Designing a nanobody against a DUF695 domain-containing protein

Our target was a DUF695 domain-containing protein from Chitinophagaceae, with this sequence: MNLDKYAFNADQEHKHFTFESIGPKGVIKKAVRYDTMPFLSTLNGTPVVNIAFGDWNEEDGLIDDTTVSNNKDKDKILATVASTIIAYVKRNGGLLPVHAIGRTPAKTRLYQMGINAHLPEIEKLFSVYGYKEKNWMPFRSGINYEAFLGIIK

Here is the starting nanobody, numbered sequentially rather than by an antibody scheme: QVQLQQSGGGLVQAGGSLRLSCAASGRPSSIISIGWFRQAPGKEREFVGGINLYDGSTTYADSVRGRFTISRDDAKATVYLQMNSLKPEDTAVYYCATLHSYIDLRNEERYDIWGQGTQVTVSS

Structure prediction before any mutation:
């Protein structure tokens, strides 16, 4: 994948990534964090990892994932987030499903736009699923989902 | 599928306390929130409160705010409803349910898996 993207910093475990979005609104600090979802079912033994992405406040250590800032760099940001997924998988192993859900409808739409725009490349690495009407189903362009799940092939 | 096993409940005098448990088990499922609902005889089921399992934030119906508290034990995959200062009007069957969303915790129709229900009876 040869996409224009931001450089990012990663913590030692490659579970917390930061970068800076640069554009008309100035410099906006961003973070991507990977955490195991709560209430892991032990019956099948497979934990799921959640992606949280948004504006980063270094002073309080919080990600604001409720807003969508617009530095006119949406594709570059999404390519950067995709690169953090690769780095995470490389450091932590590729066996765990990766989950994403927007905390607002706007954030969910942003995630879906990124998946739609890059679906052929994403599907080389992941089986992609969307959540709709209480069901996980294979991701299809043109259907609005509430959440997303990627499983490394 | 995820299954929800409810426990706790029973008979208590007004002013008393009870703690309900909702334990998740079964196949892997990505649960974002747990909601509590109740249904009194002859009434429609109503929202009591809910918890977002990622950040621990809680939401309560006005009728129980300040008296009920939702907490969780991630190691046991269990959510609790602590009910204090109970009133006869709190008498109902209480249900917990799963929600795959951060938002719309009050919207009963969006909940997927429901517990079996537990009776709470508050005597005057």

Every structure and binding effect I describe was computed, not measured.

The first variant carried S29L in CDR1 and I103F in CDR3, and in their presence predicted binding appeared enhanced. The binder's Ser29 had only brushed target Ser41, whereas Leu29 rested against target Leu43. Likewise, Ile103 had grazed target Arg103, while Phe103 lay along the target's Arg103, Thr104 and Pro105. Both larger side chains plausibly buried more surface, though we can't divide the credit. This became the current lead.

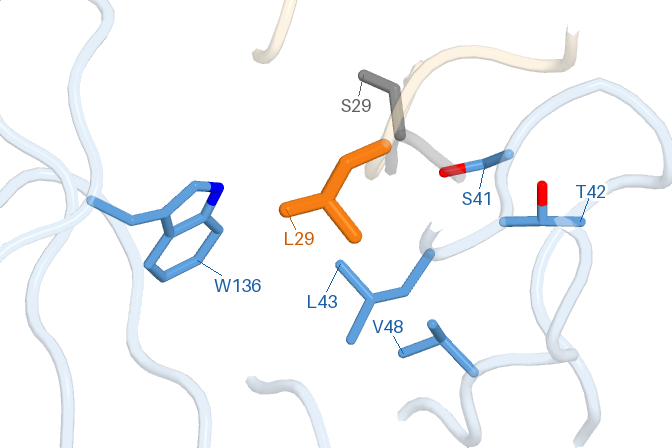
S29L near target Ser41 and Leu43, with the old side chain gray, the new one orange and target residues blue. The close-ups each come from a single predicted structure, whose polar contacts are dashed; the discussion ignores those that don't recur across predictions.

The CDR1 swaps L29Y and I31K greatly reduced predicted affinity. Leu29 had sat against target Leu43, and Ile31 had just reached target Leu40. The variant could not be placed reliably, so there were no new contacts to explain the loss, and the current lead stood.

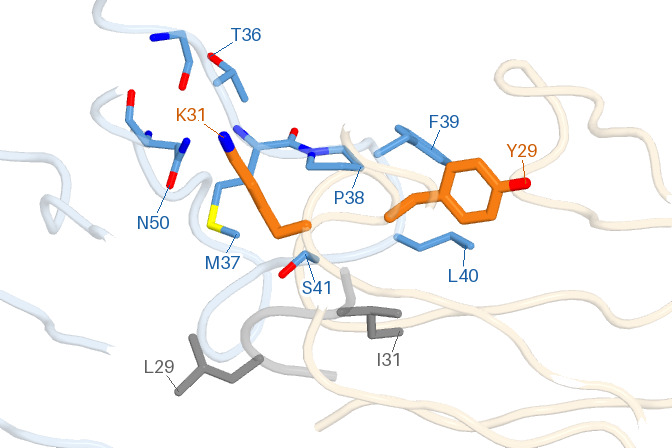
L29Y and I31K laid onto the earlier pose, near target Phe39, Leu40 and Ser41.

By the calculations, Y102D in CDR3 appeared to compromise binding severely. The binder's Tyr102 had covered target Ile101, Gly102 and Arg103. Aspartate might seem a natural partner for that arginine, but no dependable complex emerged, suggesting that charge could not replace the ring's packing.

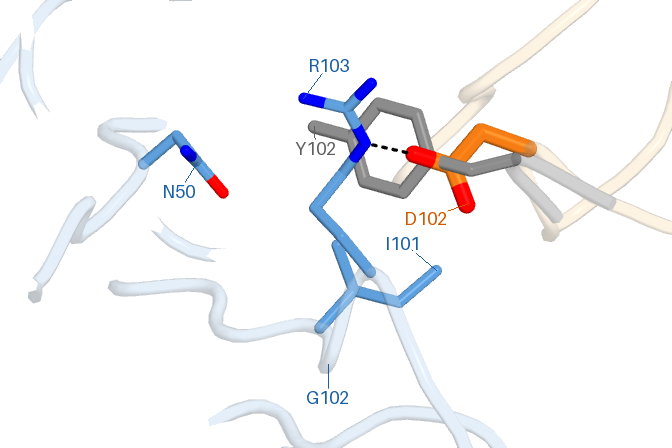
Y102D beside target Ile101, Gly102 and Arg103.

Once I32W was in CDR1, computed affinity was far lower. The binder's Ile32 had made a hydrophobic contact with target Ile101. With tryptophan the binding geometry was uncertain; perhaps the double ring was too large for the space.

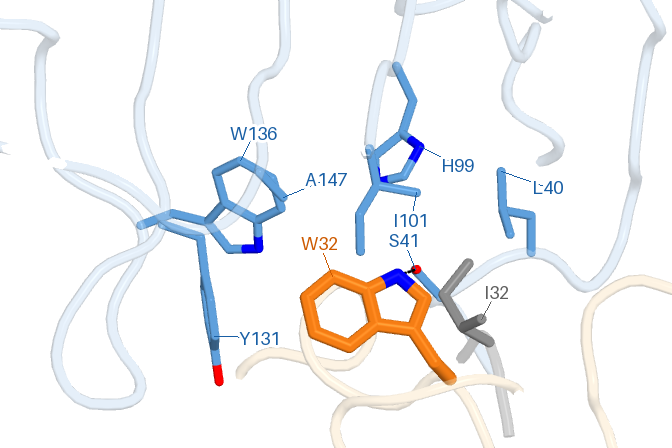
I32W among target His99, Ile101, Tyr131 and Trp136.

If you made E109W in CDR3, predicted binding went down sharply. Glu109 had formed a backbone hydrogen bond to target Lys134, and the variant found no convincing placement. A backbone contact doesn't readily explain that, though losing a negative charge near lysine may have mattered.

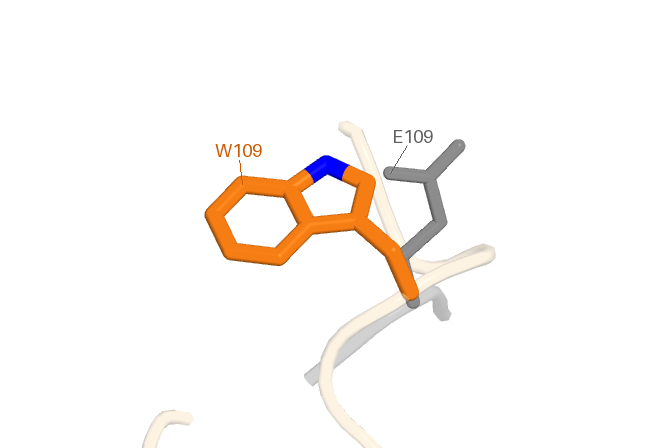
E109W laid onto the earlier pose, with no target residue close enough to draw.

In the presence of I32K, modelled binding appeared greatly diminished. The CDR1 contact with target Ile101 gave way to an unresolved complex. Lysine brings charge and tryptophan brings bulk, so both results fit a site that prefers something compact and nonpolar.

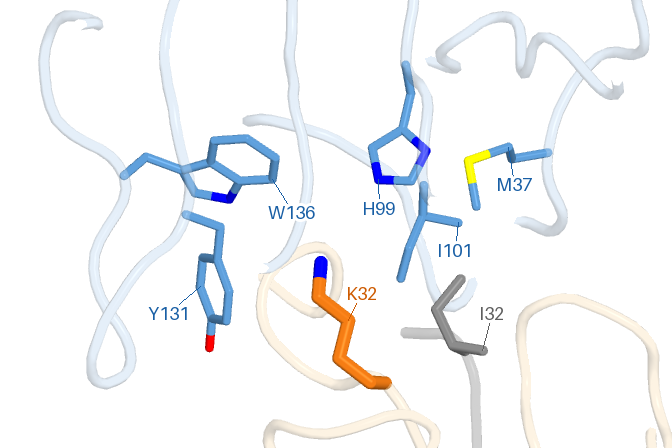
I32K near target Met37, His99 and Ile101.

The paired CDR1 swaps S30D and I34S cut predicted affinity steeply. Ser30 had skimmed target Ser41, His99 and Trp136, while Ile34 had no lasting contact with the target. No trustworthy pose resulted. Burying a charge or weakening the nanobody's own packing could each have been responsible.

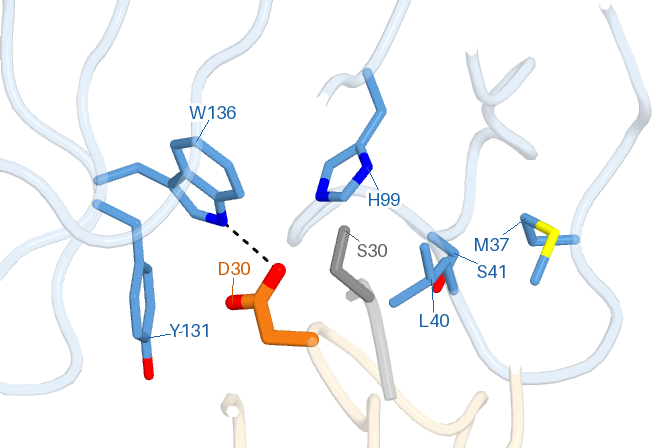
S30D near target Ser41, His99 and Trp136.

According to the prediction, S30L appeared to boost binding. Where the small CDR1 serine had hardly reached the target, leucine settled against target Val48, Trp136 and Leu149. This swap came alone, so it earns the credit, probably for filling a hydrophobic patch. It joined the current lead.

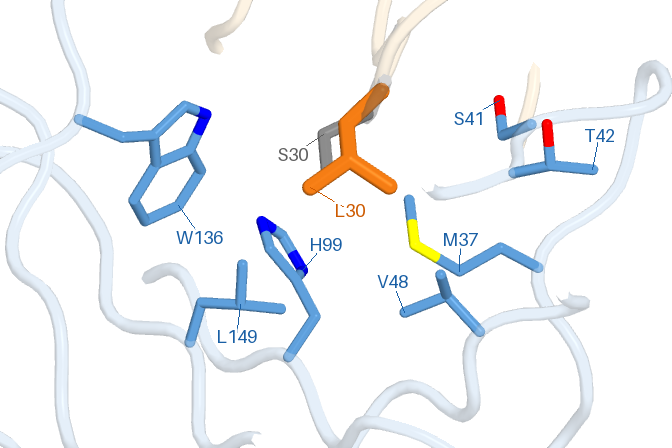
S30L with target Val48, Trp136 and Leu149.

Once P28T and I32V were in CDR1, expected affinity was higher. Pro28 had lightly touched target Leu40 and Thr42. Thr28 leaned on target Leu43 and hydrogen-bonded to target Asn44, including its backbone, while Val32 kept the contact with target Ile101. Backbone hydrogen bonds also appeared from binder Arg27 to target Thr42 and Gly45, and from binder Leu29 to target Ser41. Removing a rigid proline may have let the two loops align, but neither swap was tested alone. Both were carried forward.

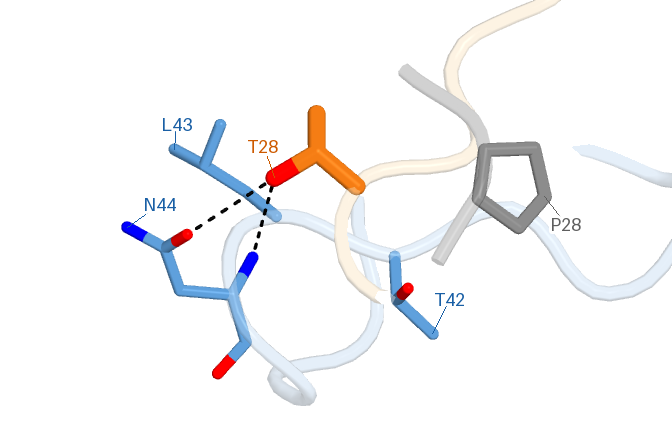
P28T, with the old binder laid onto the new pose, beside target Thr42, Leu43 and Asn44.

If you then made L29F in CDR1 and D112A in CDR3, computed binding fell a long way. In the current lead, Leu29 nestled against target Leu40 and made backbone hydrogen bonds with target Ser41 and Thr42, while Asp112 lay against target Lys134. Without a credible structure for the variant, we can't separate possible crowding by the ring from loss of the acid.

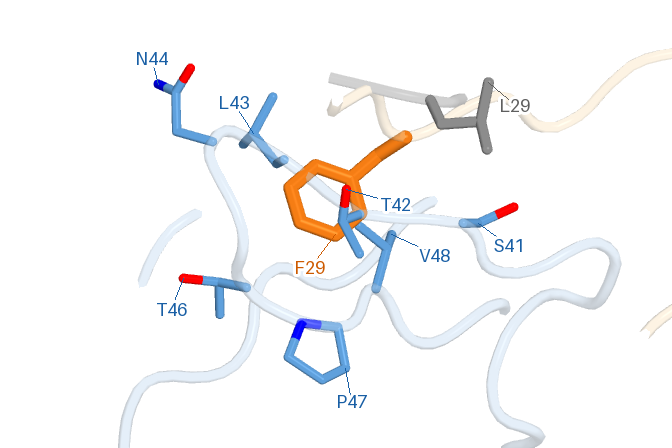
L29F laid onto the earlier pose, near target Ser41, Thr42 and Leu43.

With N52D in CDR2 and H100V in CDR3 present, predicted binding appeared diminished. Asp52 turned a faint contact with target Arg103 into a salt bridge. But His100 had hydrogen-bonded to target His99 and packed against it and target Tyr131 and Trp136, and valine retained only Tyr131. The binder's Ser101 gained contacts with target Tyr131 and Glu146, while its Phe103 lost target Thr104. The gains apparently didn't cover the losses, and neither swap was kept.

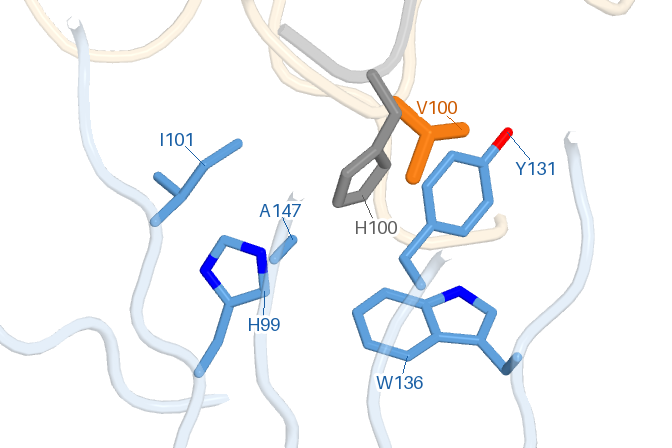
H100V among target His99, Tyr131 and Trp136.

The L30N swap in CDR1 strongly reduced modelled affinity. Leu30 had by now been resting on target Met37, Val48 and Trp136, whereas asparagine merely grazed target Leu40, Tyr131 and Trp136. The recently gained backbone bonds of binder Arg27 and Leu29 vanished too, although framework Asp74 picked up target Pro38. I infer that a nonpolar anchor here helped hold the whole loop in place.

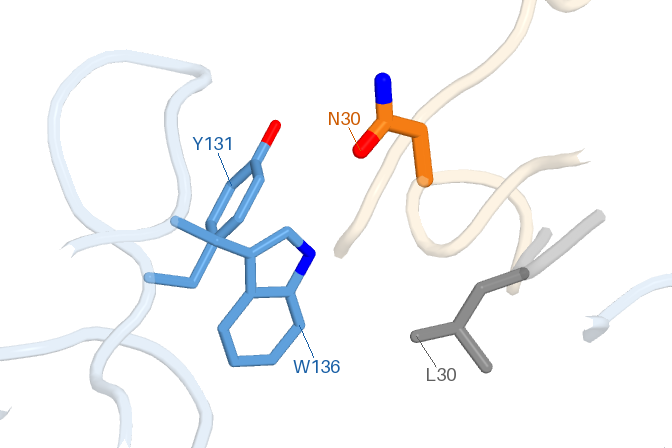
L30N, with the old binder laid onto the new pose, near target Tyr131 and Trp136.

In the calculations, T28P in CDR1 with Y54R in CDR2 appeared to compromise binding. Proline still met target Leu43 but gave up the hydrogen bonds to target Asn44, and binder Arg27 lost its bonds to target Thr42 and Gly45. Arg54 traded tyrosine's packing on target Asn50 for a salt bridge with target Asp65, while bringing its positive charge close to target Arg103. Either swap could have done the harm.

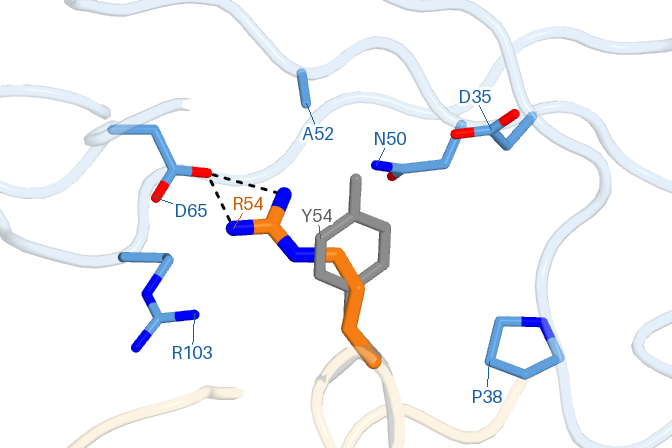
Y54R near target Asn50, Asp65 and Arg103.

Once H100Y was in CDR3, predicted affinity was lower. Tyrosine kept the hydrogen bond to target His99 and the contacts with target Tyr131 and Trp136, and added target Ile101 and Ala147. However, it no longer packed against His99, and binder Leu29 lost its bond to target Ser41. The contacts don't clearly explain this result; the larger ring may have nudged the binder.

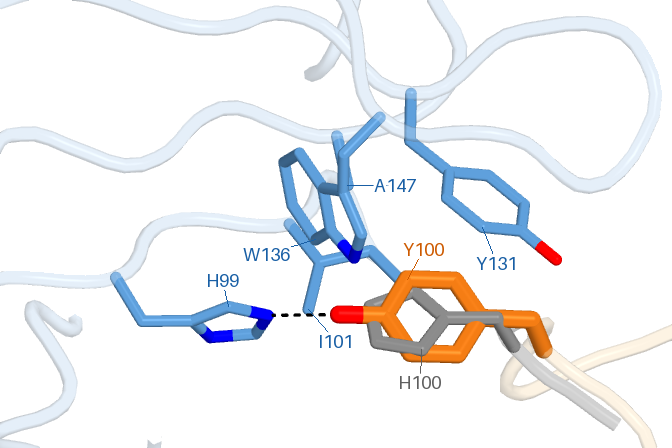
H100Y with target His99, Ile101, Tyr131, Trp136 and Ala147.

If you made T28S and L30Q in CDR1, expected binding dropped heavily. Ser28 lost threonine's hold on target Leu43 and Asn44, only brushing target Leu40 and Ser41. Gln30 left the hydrophobic patch and scarcely reached target Tyr131 and Lys134. The binder's Leu29 now met target Trp136, but it and Arg27 lost backbone bonds. This echoed the asparagine result at position 30, although the serine may have contributed.

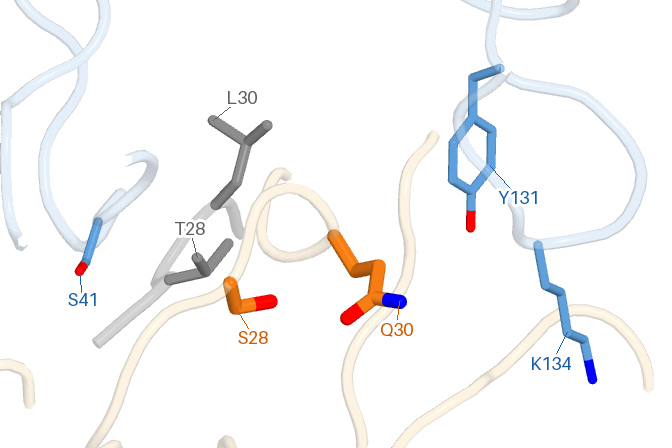
L30Q and T28S, with the old binder laid onto the new pose, near target Ser41, Tyr131 and Lys134.

In the presence of G26N and T28R in CDR1, computed binding appeared weaker. Gly26 had just touched target Thr42, and asparagine found no steady partner. Arg28 only skimmed target Leu43, without threonine's bonds to target Asn44, and the binder's backbone bonds to target Gly45 and Ser41 disappeared. The larger residues probably fitted this close pairing of loops less well.

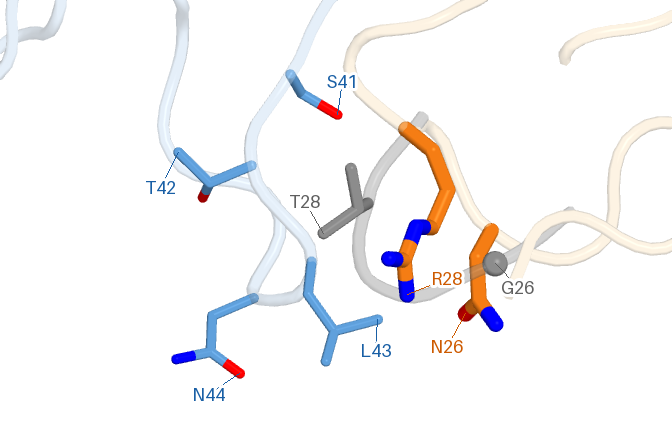
T28R and G26N beside target Thr42, Leu43 and Asn44.

The CDR1 swaps R27K and L30F reduced predicted affinity. Lys27 preserved backbone bonding to the target loop but lacked arginine's packing against target Asn44. Phe30 kept target Val48, exchanging target Met37 and Trp136 for His99 and Leu149. Shape may therefore matter alongside charge and hydrophobicity, though neither swap was isolated.

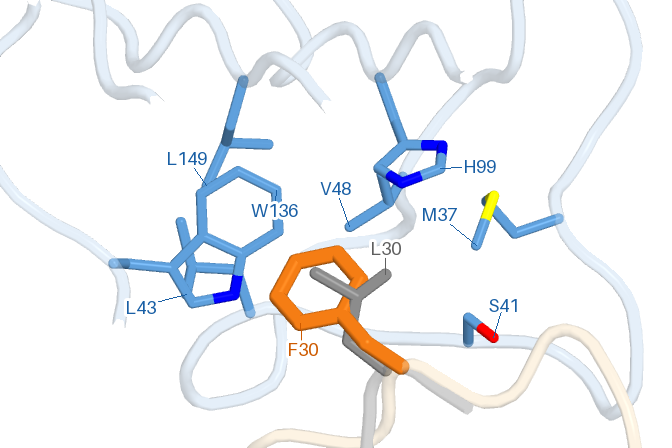
L30F among target Met37, Val48, His99, Trp136 and Leu149.

So the best design overall was the ninth variant, carrying P28T, S29L, S30L, I32V and I103F. It was predicted to bind far better than the start, with moderate confidence in its interface. Here is its sequence: QVQLQQSGGGLVQAGGSLRLSCAASGRTLLIVSIGWFRQAPGKEREFVGGINLYDGSTTYADSVRGRFTISRDDAKATVYLQMNSLKPEDTAVYYCATLHSYFDLRNEERYDIWGQGTQVTVSS

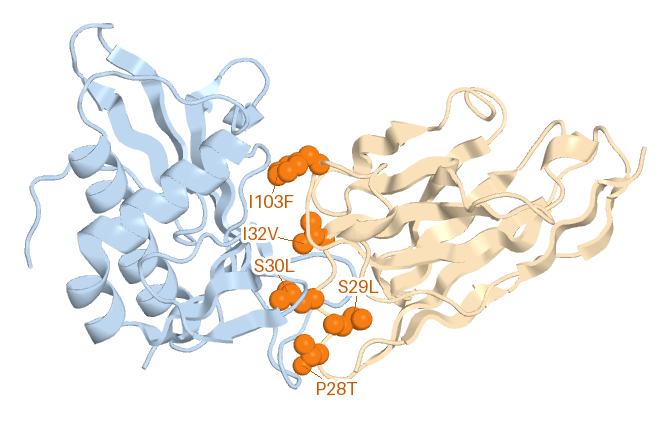
The whole final complex, with the target pale blue, the binder pale orange and side chains changed from the start as orange spheres.

What, then, does this target want? The predictions favored a CDR1 that hydrogen-bonds along target Ser41 to Gly45, using binder Arg27, Thr28 and Leu29. The clearest preference was for leucine at binder position 30, against target Met37, Val48 and Trp136. Position 32 suited a compact valine or isoleucine against target Ile101. In CDR3, they favored histidine at 100 beside target His99, and aromatic rings at 102 and 103 over target Ile101 to Pro105, though Phe103 was never tested alone.

The modelled interface also surrounded target Phe39 with binder Ile31, Leu53 and framework residues, paired binder Asp55 and Arg110 with target Arg103 and Glu146, and held target Lys134 with binder Glu109, Tyr111 and Asp112. The predictions argued against polar residues at binder position 30, bulk or charge at 32, aspartate at 102 and tryptophan at 109. Nor did they reward variants that gained a salt bridge while giving up existing packing and hydrogen bonds.